Antibody recognition of a DUF5655 domain-containing protein

A helical surface that mixes small apolar residues with long charged ones poses a problem of desolvation. A binder can profit from covering alanine, leucine and the hydrocarbon stems of glutamate and arginine, but it must leave the charged tips in water or offer them partners. The DUF5655 domain-containing protein from Actinomycetes presents such a surface, with a proline-bearing loop beside it. The binder considered here is an antibody Fv.

Target sequence: MSESADDAIAAFFAGKPHSLEIFTVLRELIAANGPAELSVASQIGFGRARKFAWVSLYNISGRNPEGTVQIMLAIDREIAGPPVYRVNQVGRARWNHLVVVHSLAEAHDPELADLIAAAYRFGAK

Starting Fv: VH: QVQLVQSGAEVKKPGSSVKVSCKASGGTLTRYLISWVRQAPGQGLEYLGWIIINNGIAKYNEKFKGRVTITADKSTSTAYMELSSLRSEDTAVYYCARSDLSLTKGYSWLEYWGQGTMVTVSS VL: DVVMTQSPLSLPVTLGQPASISCRSSQSLVFSGGNTYLYWFQQRPGQSPRRLIYKNSNRDSGVPDRFSGSGSGTDFTLKISRVEAEDVGVYYCMQSIDFPFTFGQGTKLEIK

Predicted complex (target, then binder):
């Protein structure tokens, strides 16, 4: 499992070493909350009883410079304001929060860690 | 080869603050966090919180929220725990412990321990 | 918080005989995919805690094979097949499935 997942992550970030470093911080923050199941497809998903976080490299505004990572966080309430770039309600008790991370400094933002913790709790349900 | 060296024993008066340091050295540099765990005399172990060294993000046991501050200096590989508004029941040995991250398996929780720092709170 | 309950709290043992320490959690420590987030620590007199067993049944490097961990769900056991004088100390279980991580009360192992 671990070697196969590491190979898939490396392929996902091929040619994008700064984006991989940002992802490593996000993975570190998720792991510090407790166990999570990781899956790699068109996005990198994290789950407990249900998925709560998705990492992708897609552009929101048509730009995708190396060193940018997007993370979508499912939370049971709407949280507006920085660092949230966009929030959409997708169910009665589910809001998807998009955060666009442009640097390690942004990855180290305590507000992002709080959003990840909230999503981690959402994943328990 | 991983070593955690803590600052020396402290004697404090009620209402004051204490700051304990924990310097990590040795081993292959990797992503890790430092946890703080305390043990009152003759008692068991109690988890205070942790800090991720690389990014400075900390998480606290809610029981201590508002009195505990955990910080880190990445450049010296040193973590700090500060406990304020000290009471006699805060008399304990304070341990730091290191957990290394395996990106595939998560943290190896509390694998390496410091020698402990005795904090005595007395009038 | 997850409550961890150990028994016995005091365990006198004759050298060379087996010892068994029980740990019970207030909720399951099994995660999806089968891993069990239960740890065992040994604290010898005057020393810092030392991790013995991680994820229920995995011995740390340098831990003698006379130590073994087992159990499932909410009930766990640390066994010492033949107690030696160096095994004197207090043993703690800990859960890492839900923060804050919590320890059992400790079991003091003594030689009779």
């Amino acid at each position: 499992m671990s070697e196969s997942a590491d190979d898939a992550i490396a392929a996902f970030f091929a040619g994008k070493p700064h984006s991989l470093e940002i992802f490593t911080v996000l993975r570190e923050l998720i792991a510090a909350n407790g166990p999570a199941e990781l899956s790699v497809a068109s996005q990198i998903g994290f789950g407990r009883a249900r998925k709560f976080a998705w990492v992708s490299l897609y552009n929101i505004s048509g730009r995708n410079p190396e060193g940018t990572v997007q993370i979508m966080l499912a939370i049971d309430r709407e949280i507006a304001g920085p660092p949230v770039y966009r929030v959409n309600q997708v169910g009665r008790a589910r809001w998807n929060h998009l955060v666009v991370v442009h640097s390690l400094a942004e990855a180290h933002d305590p507000e992002l860690a709080d959003l990840i913790a909230a999503a981690y709790r959402f994943g328990a349900k | 080869q991983v070593q955690l060296v803590q600052s020396g024993a402290e004697v404090k008066k009620p209402g004051s603050s204490v700051k304990v340091s924990c310097k990590a050295s040795g081993g292959t540099l990797t992503r890790y966090l430092i946890s703080w765990v305390r043990q009152a005399p003759g008692q068991g172990l109690e988890y205070l919180g942790w800090i991720i060294i690389n990014n400075g993000i900390a998480k606290y046991n809610e029981k201590f929220k508002g009195r505990v501050t955990i910080t880190a200096d990445k450049s010296t590989s040193t973590a700090y725990m500060e406990l304020s508004s000290l009471r006699s029941e805060d008399t304990a040995v304070y341990y730091c412990a290191r957990s290394d991250l395996s990106l595939t398996k998560g943290y190896s929780w509390l694998e390496y321990w410091g020698q402990g720092t005795m904090v005595t709170v007395s009038s | 918080d997850v409550v961890m309950t150990q028994s016995p709290l005091s365990l006198p043992v004759t050298l060379g005989q087996p010892a068994s320490i029980s740990c019970r959690s207030s909720q399951s420590l099994v995660f999806s995919g089968g891993n069990t987030y239960l740890y065992w620590f040994q604290q010898r007199p005057g020393q810092s805690p030392r991790r013995l067993i991680y994820k229920n049944s995995n011995r740390d490097s340098g831990v003698p094979d006379r130590f073994s961990g087992s159990g499932s769900g909410t009930d766990f056991t640390l066994k010492i097949s033949r107690v030696e004088a160096e095994d004197v100390g207090v043993y703690y279980c800990m859960q890492s499935i839900d923060f804050p991580f919590t320890f059992g009360q400790g079991t003091k192992l003594e030689i009779k």

All structures and effects on binding described here are inferred by computation, and none is measured. Antibody residues carry the prefix H: or L: for the heavy or light chain, and target residues have no prefix. Numbering is sequential along each chain rather than by an antibody convention.

In the starting model, the heavy chain's complementarity-determining regions (CDRs) cover the helical stretch from Thr24 to Asn33, and CDR-H2 also reaches His108 and Ala113. The light chain meets the loop residues Pro35, Ala36 and Arg48. Each mutant is made from, and compared with, the best design so far, called the reference.

Mutant 1. H:N55T, in CDR-H2, is far superior by the score and becomes the reference. Asparagine and threonine both rest against His108, so the contact changes lie elsewhere. H:Leu101 now meets Arg27, H:Leu103 reaches Ile9, and H:Thr104 forms a hydrogen bond to Asp6, while H:Ile57 leaves Leu29 and H:Lys59 gives up its hydrogen bond to Asn33. The β-branched threonine may adjust the seating of CDR-H2 in a way that brings CDR-H3 closer to the target.

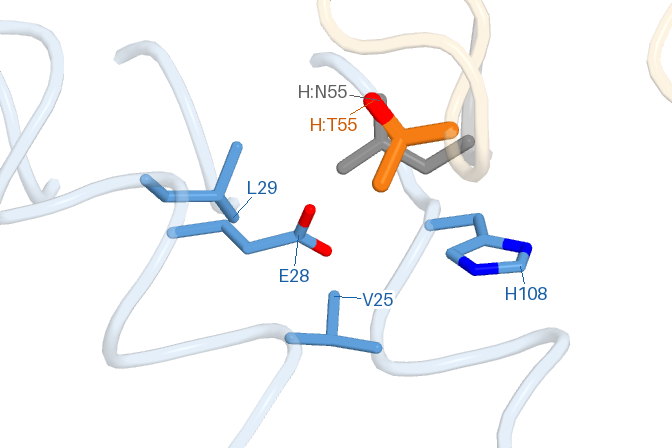
H:N55T beside target Val25, Glu28, Leu29 and His108, with the old side chain in gray, the new one in orange and the target residues in blue. Throughout, dashed lines are the polar contacts of just the one model drawn; the text follows the consensus of the predictions, so the two can differ.

Mutant 2. H:Y107F, in CDR-H3, is expected to be a weaker binder, and the reference stands. Tyrosine lies across Glu28, Ala31 and Ala32, whereas phenylalanine here keeps only Ala31. H:Ile52 parts from Glu28 and Leu29, H:Arg31 parts from Thr24, and H:Lys59 approaches the like charge of Arg121. H:Ile57 gains contact with Leu29 and His108, but in this background that apparently fails to offset the looser fit along the helix.

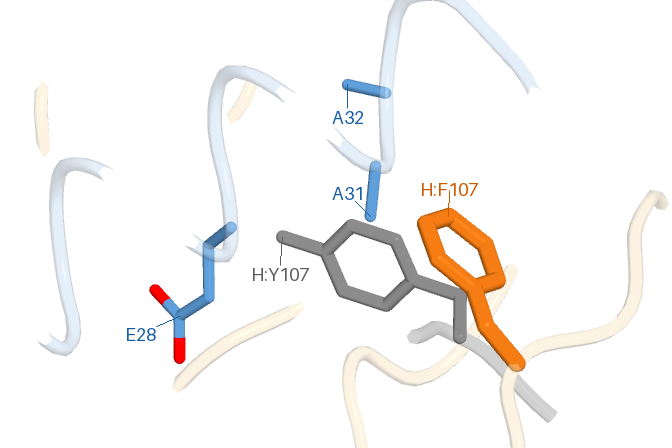
H:Y107F with target Glu28, Ala31 and Ala32.

Mutant 3. With L:S96D, in CDR-L3, the Fv is far inferior by the score, so serine stays. The serine only grazes Pro35, and the aspartate mutant cannot be placed reliably on the target. A carboxylate could be costly to desolvate near the apolar proline ring, although there are no dependable new contacts to support that reading.

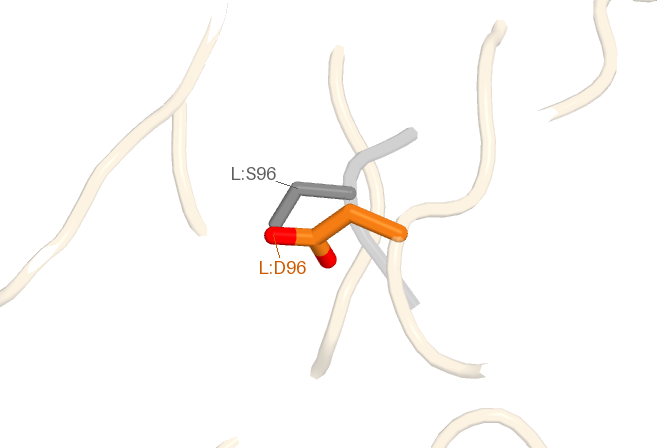
L:S96D, with no target residue near enough to be drawn.

Mutant 4. H:K59T, in CDR-H2, is expected to give a much weaker binder and is set aside. In the reference the lysine makes only marginal contact with Asn33, and with threonine the binding geometry becomes uncertain. The reach or charge of lysine may matter, but so faint a contact does not explain the size of the loss.

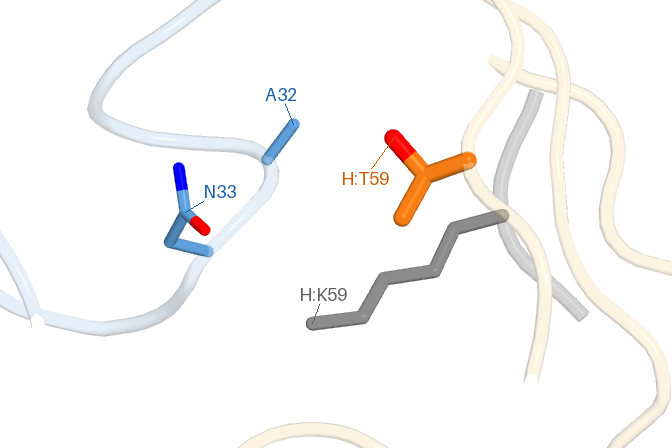
H:K59T with target Ala32 and Asn33.

Mutant 5. H:L103A, a truncation in CDR-H3, is inferior by the score and is not kept. Leucine fits against Ile9, Thr24 and Arg27 and makes a backbone hydrogen bond to Arg27. Alanine preserves the hydrogen bond but loses the packing. Its neighbours also let go, H:Leu101 of Arg27 and H:Thr104 of Ala5 and Asp6. Gains elsewhere, including hydrogen bonds from H:Lys59 to Asn33 and from H:Tyr107 to Glu28, seem unable to replace the apolar surface that leucine buries.

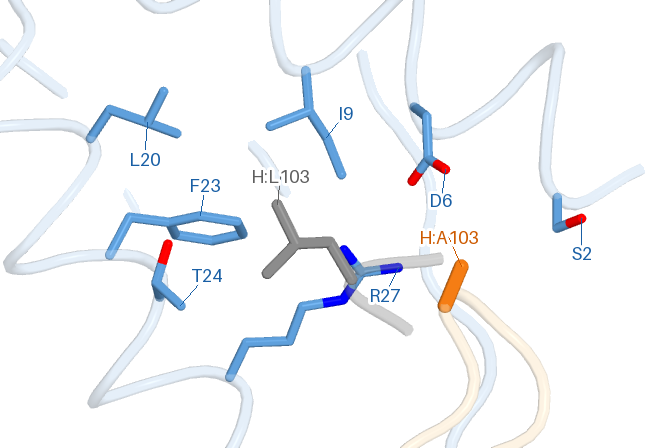
H:L103A among target residues including Asp6, Ile9, Phe23, Thr24 and Arg27.

Mutant 6. H:L33I, in CDR-H1, is far inferior by the score, leaving the reference unchanged. Leucine just brushes Ala32, and the isoleucine mutant yields no trustworthy bound arrangement. The residues are isomers of similar hydrophobicity, which points to shape as the cause. A branch at the β-carbon may crowd neighbouring antibody side chains that face the helix.

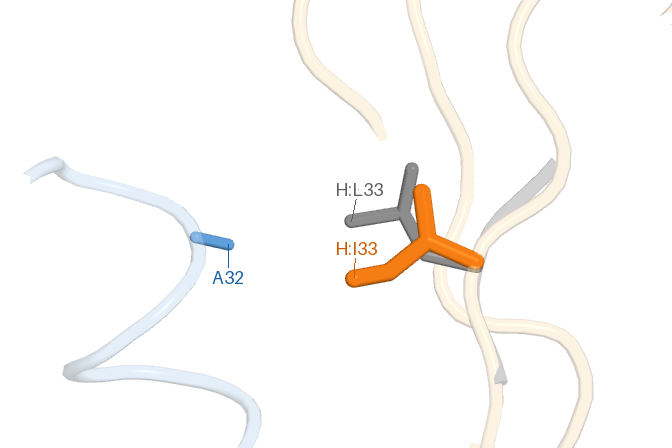
H:L33I near target Ala32, with the mutant laid onto the reference pose.

Mutant 7. H:G106T, in CDR-H3, is expected to be a far weaker binder, and glycine is retained. Glycine sits at the edge of contact with Arg27 and Ala31, while the threonine mutant has no well-defined position on the target. There may be too little room for a side chain here, or the loop may need backbone angles that threonine adopts poorly.

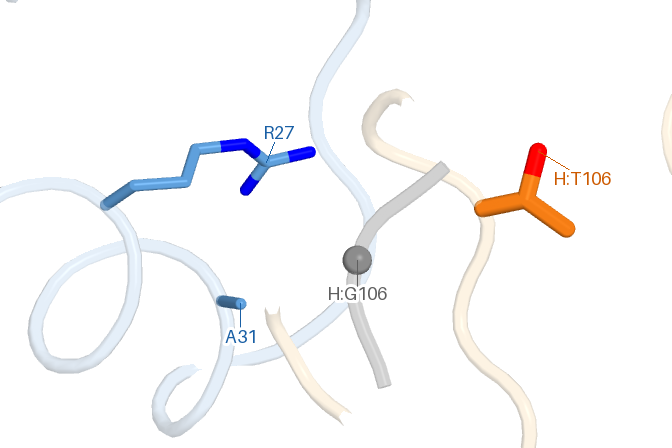
H:G106T near target Arg27 and Ala31, with the mutant superimposed on the reference pose.

Mutant 8. L:G33D, in CDR-L1, is superior by the score and joins H:N55T in the reference. Glycine has no persistent contact with the target, whereas aspartate lies against Glu37. Both side chains are acidic, so charge attraction between them cannot be the reason. The added surface or a less flexible loop may help, but the contact alone leaves the gain unexplained.

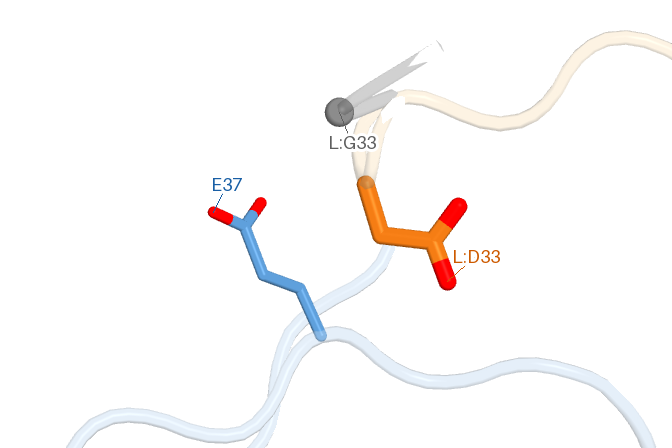
L:G33D with target Glu37.

Mutant 9. H:L103A, now made in the presence of L:G33D, is far inferior by the score, and leucine remains. The packing against Ile9, Thr24 and Arg27 disappears, and this time the backbone hydrogen bond goes too, leaving alanine with a glancing approach to Arg27. H:Leu101 and H:Thr104 lose the same contacts as before. A new salt bridge between L:Asp98 and Arg48, with gains in CDR-H2, does not compensate. The losses in both backgrounds suggest that leucine anchors this part of CDR-H3.

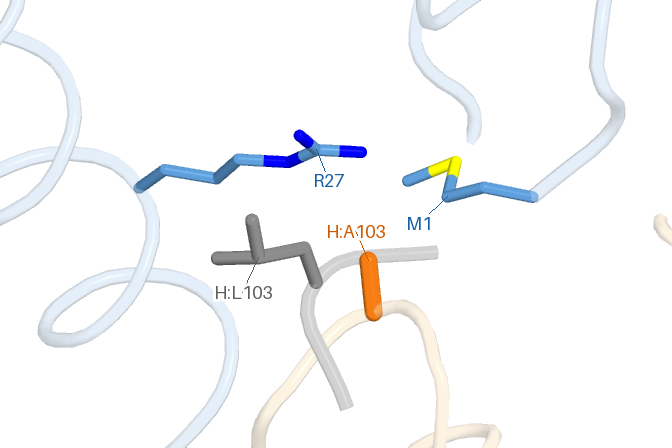
H:L103A with target Met1 and Arg27, the reference binder being laid onto the mutant's pose.

Mutant 10. H:Y107F, repeated on the reference that carries L:G33D, is expected to be a stronger binder and is carried forward. Phenylalanine now keeps the whole footprint of tyrosine on Glu28, Ala31 and Ala32. H:Ile57 gains His108 and H:Lys59 recovers its hydrogen bond to Asn33, although H:Leu101, H:Leu103 and H:Thr104 lose contact with Arg27, Ile9 and Ala5, respectively. Comparison with mutant 2 suggests that the hydroxyl is dispensable provided the ring stays seated on the helix. The two mutants differ only by L:G33D, so a light-chain change reverses the predicted effect of a heavy-chain mutation, by a route the contacts do not reveal.

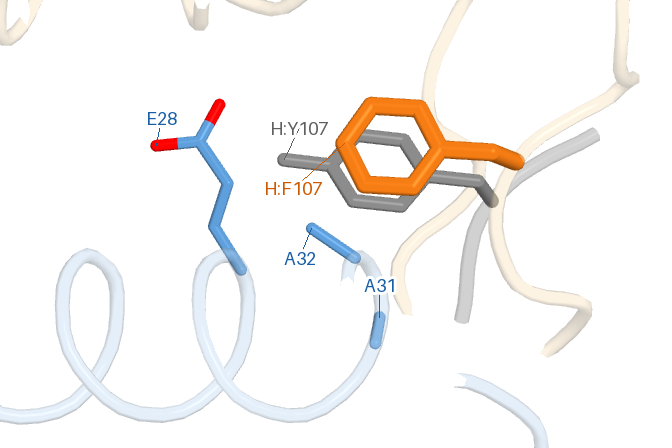
H:Y107F in the L:G33D background, with target Glu28, Ala31 and Ala32.

Mutant 11. H:W50F, in CDR-H2, is inferior by the score, so tryptophan is kept. Both rings cover Ala32, but only the indole can donate a hydrogen bond to that residue's backbone. H:Ile57 also loses Leu29 and His108, and H:Lys59 loses its bond to Asn33, while CDR-H3 regains contacts with Ala5, Asp6 and Ile9. Tryptophan probably suits this position because it combines a broad apolar face with a directional bond that holds CDR-H2 in register.

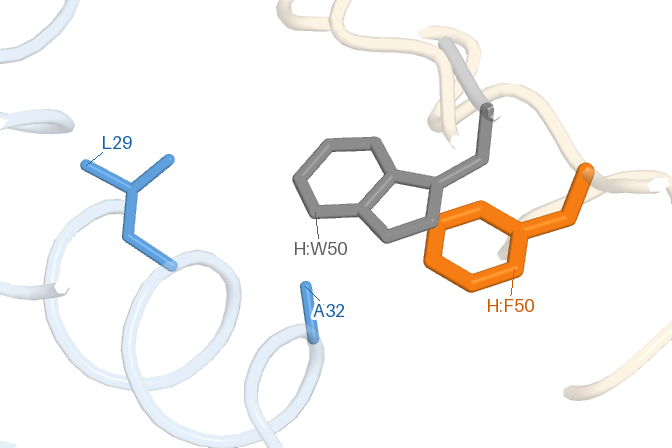
H:W50F with target Leu29 and Ala32.

Mutant 12. From L:F31Y, in CDR-L1, a much weaker binder is expected, and the reference holds. Phenylalanine spreads over Pro35, Ala36, Glu37 and Arg48. Tyrosine adds a hydrogen bond to Arg48 but stays against only Pro35 and Arg48, and the Fv shifts on the target. The heavy chain loses the hydrogen bonds of H:Trp50 and H:Lys59, along with the contact of H:Ile57 with His108. Accommodating the hydroxyl appears to cost more across the interface than its new bond returns.

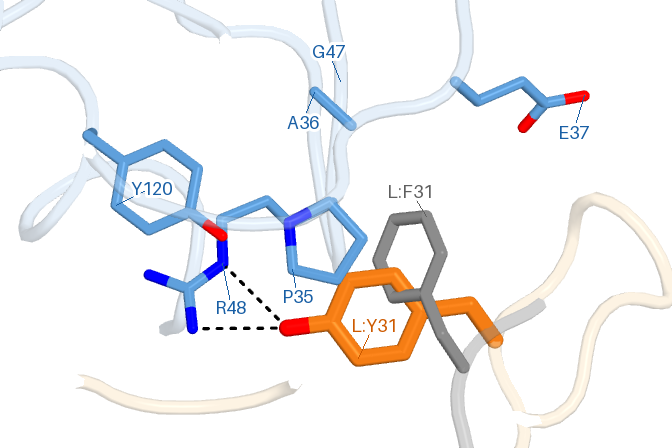
L:F31Y with target Pro35, Ala36, Glu37, Gly47, Arg48 and Tyr120.

Mutant 13. H:Y32K, in CDR-H1, is far inferior by the score and is dropped. Tyrosine makes only light contact with Glu28, and lysine, despite its complementary charge, finds no lasting partner on the target. H:Arg31 comes away from Thr24, and both H:Ile52 and H:Phe107 come away from Glu28. The aromatic ring may therefore serve mainly to support the surrounding loops, a role that flexible lysine would fill poorly.

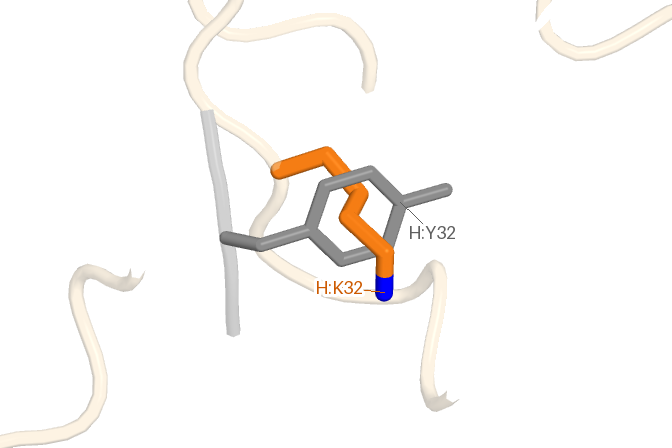
H:Y32K, with no target residue within drawing range.

Mutant 14. L:F31R is expected to be a far weaker binder, and phenylalanine stays in CDR-L1. Without the ring that covers Pro35, Ala36, Glu37 and Arg48, no reliable model of the complex emerges. Repulsion from Arg48 may contribute. Taken with the tyrosine mutant, the result suggests that this patch prefers an apolar ring with no polar tip.

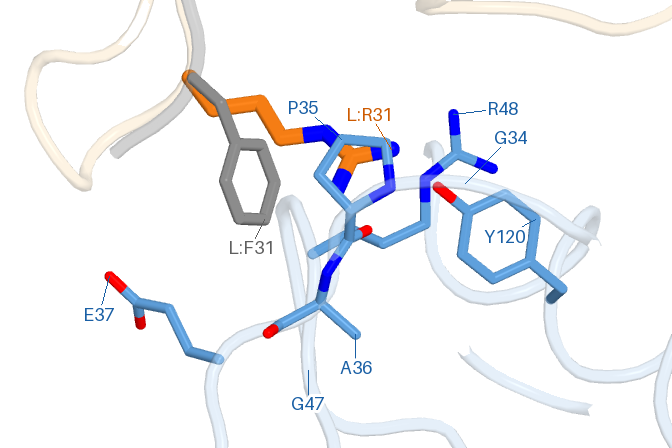
L:F31R laid onto the reference pose, among target residues including Pro35, Ala36, Glu37 and Arg48.

Mutant 15. H:L101F, in CDR-H3, is about level with the reference by the score and is not adopted. Leucine rests on Glu28, and phenylalanine extends the contact to Arg27 and Ala31. H:Leu103 also reaches Phe23, and H:Thr104 meets Ala5 and Asp6. The position seems to have room for a larger hydrophobic group, but the wider contact brings no clear gain in predicted binding.

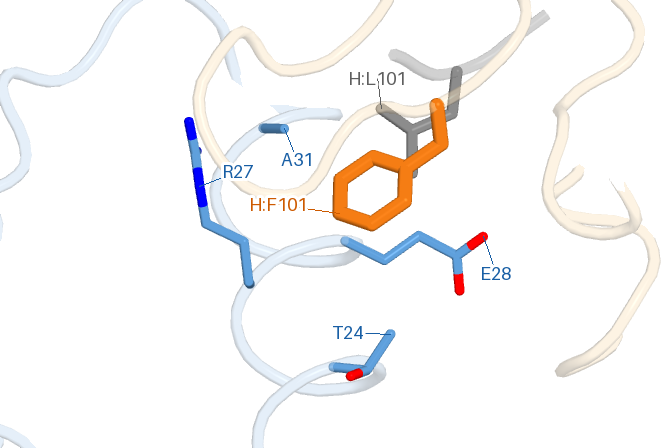
H:L101F with target Thr24, Arg27, Glu28 and Ala31.

The best design overall is mutant 10, which combines H:N55T, H:Y107F and L:G33D. It is far superior to the starting Fv by the score, and its interface is predicted with confidence.

Final Fv: VH: QVQLVQSGAEVKKPGSSVKVSCKASGGTLTRYLISWVRQAPGQGLEYLGWIIINTGIAKYNEKFKGRVTITADKSTSTAYMELSSLRSEDTAVYYCARSDLSLTKGFSWLEYWGQGTMVTVSS VL: DVVMTQSPLSLPVTLGQPASISCRSSQSLVFSDGNTYLYWFQQRPGQSPRRLIYKNSNRDSGVPDRFSGSGSGTDFTLKISRVEAEDVGVYYCMQSIDFPFTFGQGTKLEIK

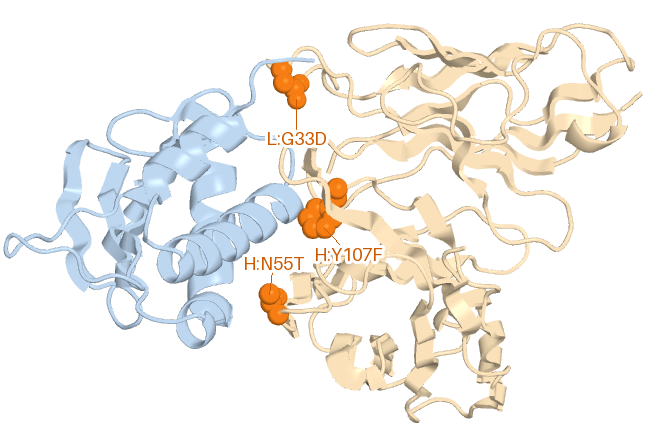
The whole final complex, with the target in pale blue, the Fv in pale orange and the side chains from H:N55T, H:Y107F and L:G33D as orange spheres.

The predictions favor a binder that covers the helix from Thr24 to Asn33 with hydrophobic side chains, secured by well-placed polar bonds. H:Leu103 supplies aliphatic bulk at Thr24 and Arg27. H:Ile52, H:Leu101, H:Phe107 and H:Trp109 together cover Glu28, Ala31 and Ala32, and H:Trp50 adds an indole hydrogen bond to the Ala32 backbone. Position H:101 accepts leucine or phenylalanine, while H:107 prefers phenylalanine to tyrosine only in the background with L:Asp33. At the margins, H:Arg31 pairs with Glu28, H:Lys59 bonds to Asn33, and threonine is favored over asparagine at H:55, where it joins H:Ile57 against His108.

On the adjoining loops, the predictions favor a plain phenyl ring at L:31, over Pro35. Nearby charges find polar partners in the final model, where L:Ser32 bonds to Glu37 and L:Asp98 pairs with Arg48. The predictions disfavor tyrosine or arginine at L:31, truncation of H:Leu103 and phenylalanine in place of H:Trp50. They also favor keeping H:Tyr32, H:Leu33, H:Lys59, H:Gly106 and L:Ser96, where the changes of charge or branching examined here carry large predicted costs even though direct contact with the target is slight.